Mutations in a minibinder against a DUF4274 domain-containing protein

The target is a DUF4274 domain-containing protein from Gammaproteobacteria.

Target sequence: MAKRLSKEEKYRASVCFECGCIPTKKKLEEILIEKGEELETLKYVTDQFGIEVGEAITVEGLASKEEIHYAAANYNWDDGDFDVLNAFLDHPKCDAGTANMLYWKGSGFHAAKFSSSKQEKHFYEKLLSKFKERGFATYQIAFDPYDELFVPSLDECLEQGYEIPGYLFCQYSTMKVDTD

Starting binder sequence: PSAPEIKTQIYRLINKAGLMVRQARRAGLDSDRLAEEIMEVIRPLLEEYGFDPEKVRRFLKRQ

In silico complex, binder last:
């Protein structure tokens, strides 16, 4: 029913240098510049995962749609780092099911309209544009927000005026990725 | 920080709590007890912002 990632795939998808989040390439470069004299400290944190600092796994370096989905499922929405979220969307192997998951996990039905953050609104605008342009690499990962998450019912969406395109309710495939 | 932005945060809180309960179940911990403890903490917040606490409880328990 759900595809399980190997230990190696989970390792690649879950490694980060800060706050439990996989970094973008840009963020990793900023860390290396800022912490140049403190790299030995960062190596202590990364040694339990067997990574050299210069070979750290980034969002852009994820190798498969399944790894991208797993990493995106573990994104910490308290961080508010839309560079990471955009790196998921912009990844050449990003699946539509992963973008669908990000919309719902981020409460895009609400945040796209009501967030005070222009970066957040832009993220959802880009996400929706990619659906309209059929711009995802694949449409093979299933994500059902009503099975996976706490989200507003269809009646609540109507009552609240949430404008959710119908394709965000659709299953493109039956293949799930086990995100545990 | 408007009331709409608080609702976004509450949906995200509920979903983060659901992940915690699921992870506890898979670790062999008492996930039902964890769900009830979470509900004790968040119920007033849910009621204040118009969320149905019993729907949230059912969601946490089915994780």
């Amino acid at each position: 029913m759900a595809k399980r990632l190997s230990k190696e795939e989970k390792y690649r998808a879950s490694v980060c240098f800060e706050c439990g989040c996989i970094p973008t390439k840009k963020k990793l470069e900023e860390i290396l510049i800022e912490k140049g004299e403190e790299l030995e400290t960062l190596k202590y944190v990364t040694d339990q995962f067997g990574i050299e600092v210069g070979e750290a796994i980034t969002v852009e370096g994820l190798a498969s749609k399944e790894e991208i989905h797993y990493a995106a499922a573990n994104y910490n929405w308290d961080d508010g780092d839309f560079d990471v979220l955009n790196a998921f969307l912009d990844h050449p192997k990003c699946d539509a099911g992963t973008a669908n998951m990000l919309y719902w996990k981020g409460s895009g039905f609400h945040a796209a309209k009501f967030s005070s953050s222009k970066q957040e609104k832009h993220f959802y605008e880009k996400l929706l544009s990619k659906f309209k342009e059929r711009g995802f690499a694949t449409y093979q990962i299933a994500f059902d927000p009503y099975d996976e998450l706490f989200v507003p019912s269809l009646d609540e969406c109507l009552e609240q005026g949430y404008e959710i395109p119908g394709y965000l309710f659709c299953q493109y495939s039956t293949m799930k990725v086990d995100t545990d | 920080p408007s009331a709409p932005e608080i609702k976004t945060q509450i949906y995200r809180l509920i979903n983060k709590a659901g992940l915690m309960v699921r992870q506890a179940r898979r670790a062999g911990l008492d996930s039902d007890r964890l769900a009830e403890e979470i509900m004790e903490v968040i119920r007033p917040l849910l009621e204040e912002y118009g969320f149905d606490p019993e729907k949230v409880r059912r969601f946490l328990k089915r994780q």

All structures and changes in binding described here are computational predictions, not measurements.

1. N15Y, in helix 1 of the binder, is predicted to be damaging. N15 lies against target L149 and F150 and hydrogen-bonds to the F150 backbone. Tyrosine keeps the L149 contact and bonds to target K105, but gives up F150, while binder Y11 loses touch with target V151. The new bond seems a poor substitute for the backbone anchor, and the starting design remains the current lead.

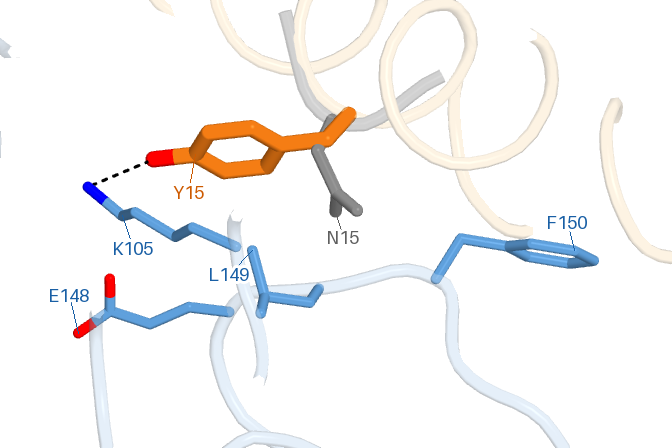
N15Y beside target K105, L149 and F150, with the old side chain gray, the new one orange and target residues blue. In every panel, a dashed line is a polar contact in that particular model; some don't hold up in repeat predictions, and the text doesn't count them.

2. Y11V, a turn earlier in the helix, gives a poorer predicted binder. Y11 spreads across target F109, F150, V151 and P152 and hydrogen-bonds to E156. Valine cannot be placed reliably, so its contacts are unknown, though it is probably too small to cover this patch.

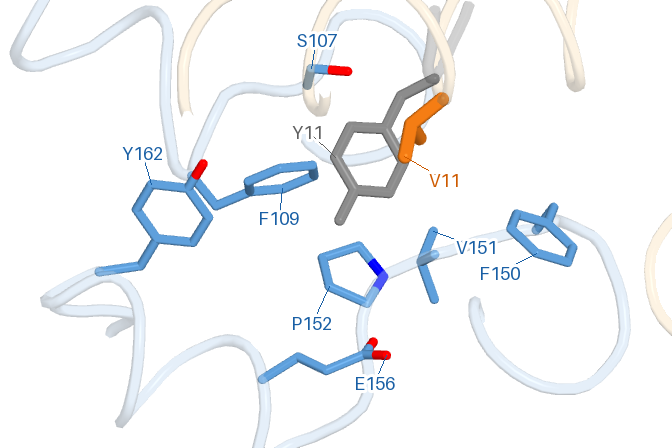
Y11V among target F109, F150, V151, P152 and E156.

3. Y11K is also predicted to be damaging. Lysine could in principle pair with target E156, but its position in this mutant is uncertain. Losing the aromatic ring from a largely nonpolar surface is a plausible cause.

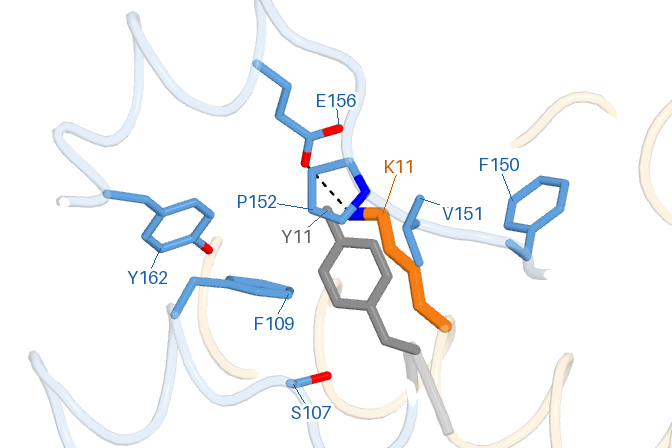
Y11K with target F109, F150, P152 and E156.

4. T8H, in helix 1, is predicted to be tolerated, with binding about unchanged. The threonine's hydrogen bond to target H110 gives way to histidine contacts with H110 and A111, and binder R25 gains a salt bridge to target D180. Gains and losses may cancel, and the mutation is not kept.

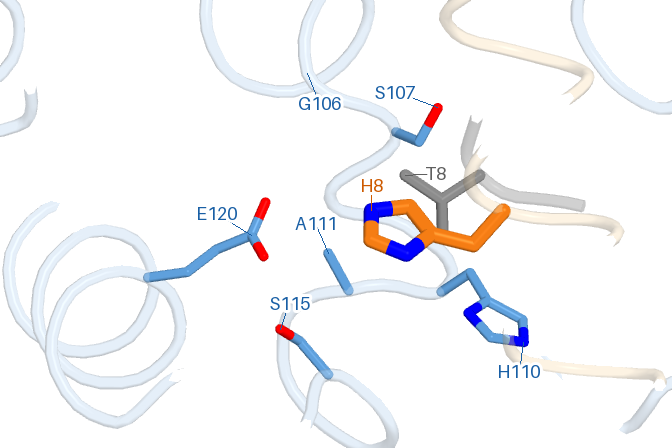
T8H near target S107, H110 and A111.

5. R22K, farther along helix 1, makes a better predicted binder and becomes the current lead. Arginine forms salt bridges with target E148 and D180, whereas lysine keeps only the D180 pairing. Binder R26 meanwhile gains a hydrogen bond to the backbone of target T179. The smaller cation may let its neighbor settle against this acidic loop.

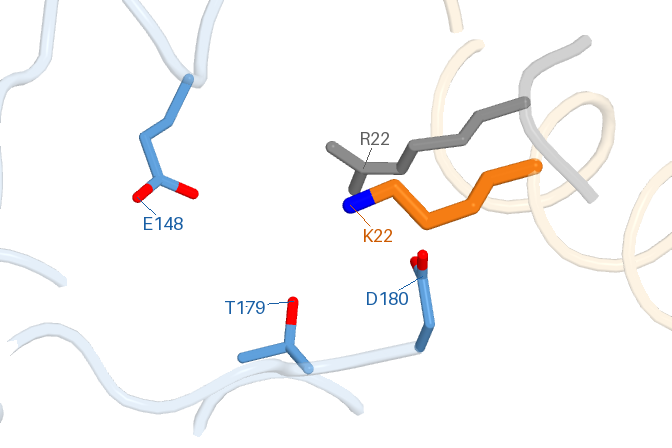
R22K with target E148, T179 and D180.

6. R12K, added in helix 1, is predicted to be advantageous and is carried forward with R22K. Arginine rests against target W77 and G106, bonds to the G106 backbone and pairs with E120. Lysine lies along target G106 and S107, and binder T8 loses its bond to target H110. These changes do not readily explain the gain, although later models show that lysine can also reach E120.

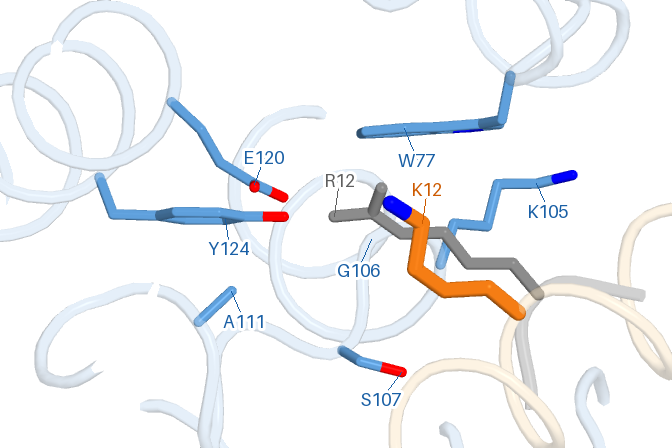
R12K beside target W77, G106, S107 and E120.

7. P4E, near the start of helix 1, yields a poorer predicted binder. In the current lead, proline only grazes target H110 and Q160. Glutamate meets target K113 and F114, forming a salt bridge with the former. Binder E5, T8 and Q9 gain contacts too, but T8 loses its backbone hydrogen bond to target S107. The added contacts may come at the price of a less favorable seating of the helix.

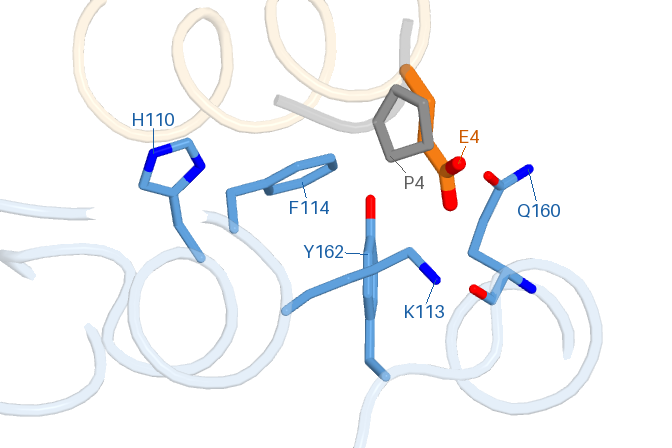
P4E with target H110, K113, F114 and Q160.

8. K16R, in the middle of helix 1, is predicted to be neutral. Both side chains touch target D78 and form a salt bridge with it. Arginine adds a hydrogen bond to target N76, and binder E5 and T8 pick up contacts, without evident benefit. Either positive residue appears to serve, and K16 stays.

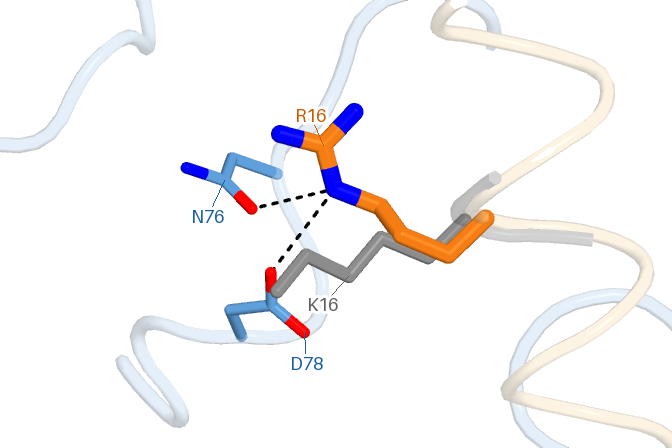
K16R next to target N76 and D78.

9. E5R is predicted to be tolerated but brings no gain, so it is left out. Old and new side chains alike lean on target H110. Indifference to a charge reversal suggests that charge matters little at this early helix 1 position.

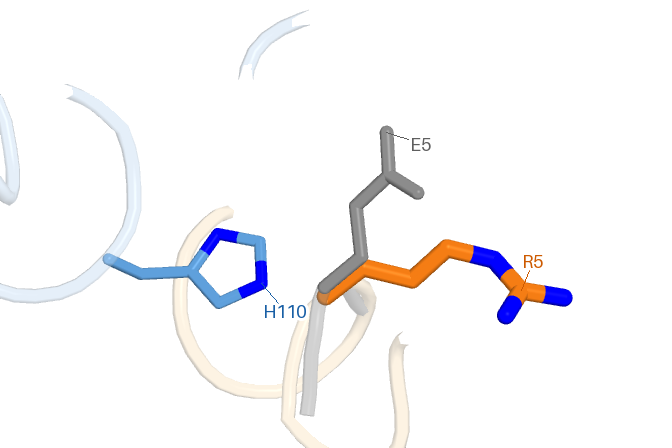
E5R beside target H110.

10. Y11K, now made in the R12K/R22K background, is predicted to be severely damaging. Lysine forms a salt bridge with target E156 and still touches V151 and P152, but loses the tyrosine's contacts with F109 and F150. Binder T8 loses its backbone bond to target S107, and binder K12 parts from G106 and S107. A charge pair apparently cannot replace the ring's packing.

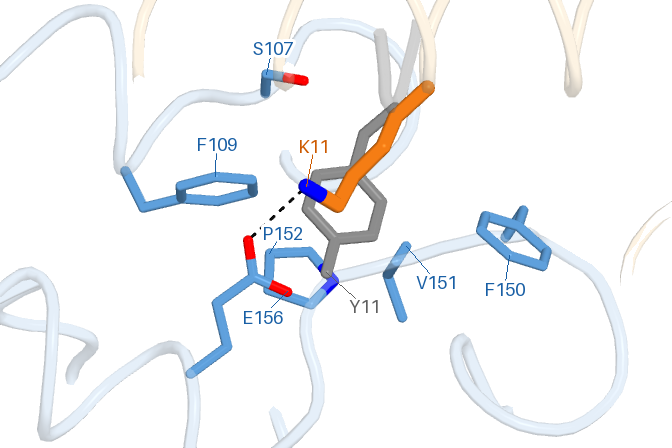
Y11K among target F109, F150, V151, P152 and E156.

11. Y11E is a poorer predicted binder than the current lead. Of the tyrosine's nonpolar contacts, only target P152 remains, and the hydrogen bond to target E156 is replaced by a close approach of negative charges. Lost packing and repulsion probably both contribute.

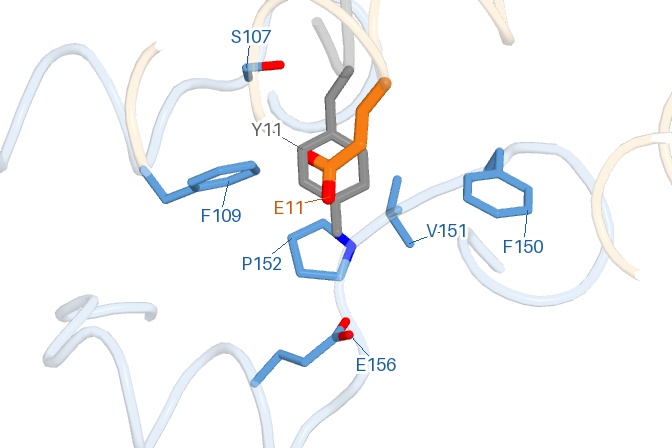
Y11E near target F150, P152 and E156.

12. P4W is predicted to be advantageous, and the current lead becomes P4W/R12K/R22K. Where proline hardly reaches the target, tryptophan lies against target P152, Q160 and Y162 and hydrogen-bonds to Y162. The large ring seems to fill unused surface, outweighing the contact lost between binder Y11 and target F109.

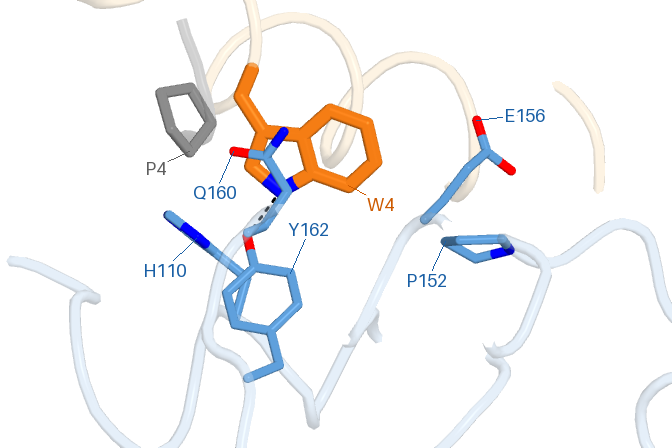
P4W with target P152, Q160 and Y162.

13. Y11L produces a far poorer predicted binder. Leucine contacts target F109, F150 and P152, but lacks the tyrosine's contact with V151 and its bond to E156. Binder T8 also loses its hold on target S107 and F109. Hydrophobicity alone looks insufficient here, and the site probably favors a flat ring tipped with a hydrogen-bond donor.

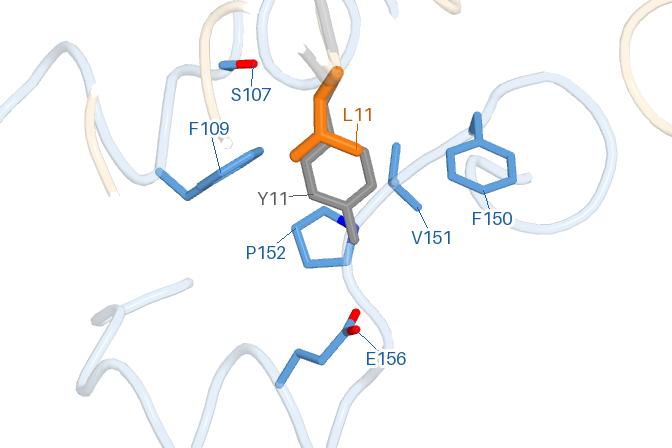
Y11L among target F109, F150, V151, P152 and E156.

14. L19N, in helix 1, is predicted to be damaging. Leucine rests on target N74, while asparagine finds no lasting partner, and binder T8 and K12 shed contacts as well. Although N74 is polar, the leucine's bulk seems to support the helix better than a short amide does.

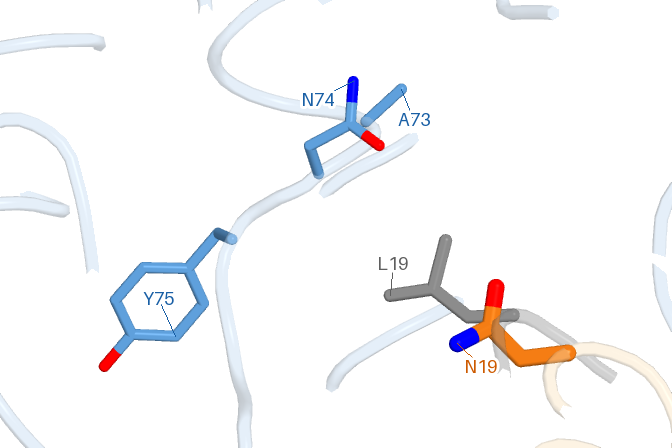
L19N beside target A73, N74 and Y75.

15. K12F is tolerated in the prediction, about level with the current lead, and is not adopted. Lysine touches target G106 and S107 and pairs with E120, whereas phenylalanine settles against target W77, K105 and G106. The ring's packing may compensate for the lost salt bridge.

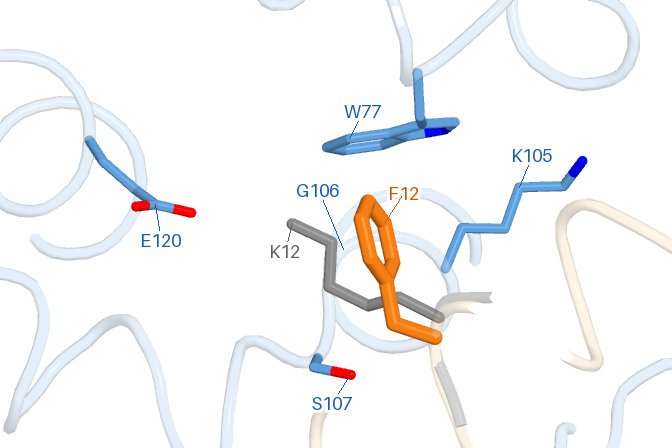
K12F with target W77, K105, G106 and E120.

16. K12A gives a poorer predicted binder, so K12 stays. Alanine only brushes target S107 and reaches neither G106 nor E120. Binder T8 loses its backbone bond to S107, but that also happens with the tolerated K12F. The likelier cause is that alanine gives up the salt bridge with no packing of its own in exchange.

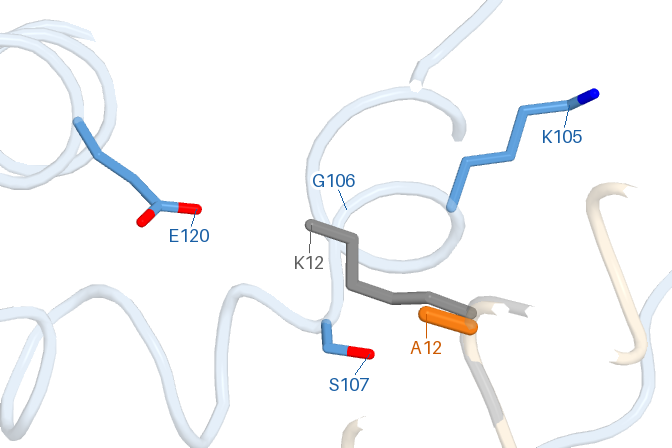
K12A near target G106, S107 and E120.

The best design overall is P4W/R12K/R22K, a far better predicted binder than the starting design, with a confidently modelled interface.

Final binder sequence: PSAWEIKTQIYKLINKAGLMVKQARRAGLDSDRLAEEIMEVIRPLLEEYGFDPEKVRRFLKRQ

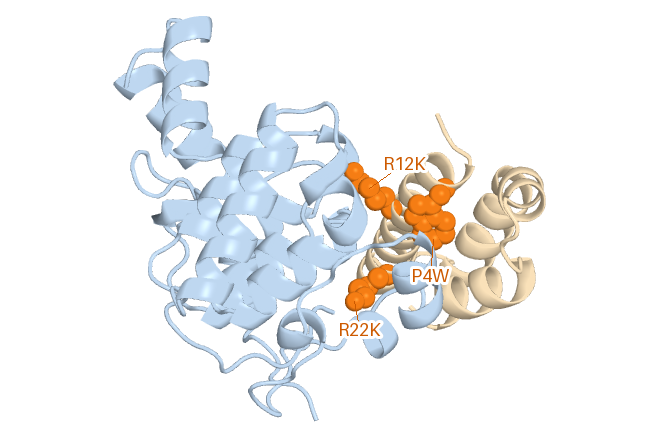
The whole final complex, with the target pale blue, the binder pale orange and the side chains of P4W/R12K/R22K as orange spheres.

The predictions favor a binder that lays helix 1 along the target and surrounds target F150. Binder Y11, I14 and N15 contact that residue, joined by F51 from a loop and K55, V56 and F59 from helix 3. Of these, only Y11 and N15 are tested by mutation, and both are best kept. Tyrosine combines ring packing with a bond to target E156, and asparagine bonds to the F150 backbone.

Around this center, the predictions favor tryptophan at binder position 4, against target P152, Q160 and Y162, and leucine at 19, against target N74. Position 12 does better with lysine than arginine, and phenylalanine does about as well as lysine, so charge seems optional if packing replaces it. Either lysine or arginine suits position 16, opposite target D78. Lysine is preferred to arginine at 22, where in the final model it bonds to target T179 while binder R25 and R26 engage target D180. Positions 5 and 8 accept the replacements tried without gain.

The changes the predictions disfavor are valine, leucine, lysine or glutamate at binder position 11, tyrosine at 15, glutamate at 4, alanine at 12 and asparagine at 19. A new salt bridge alone is no assurance of better predicted binding, least of all when it costs the aromatic contact with target F150.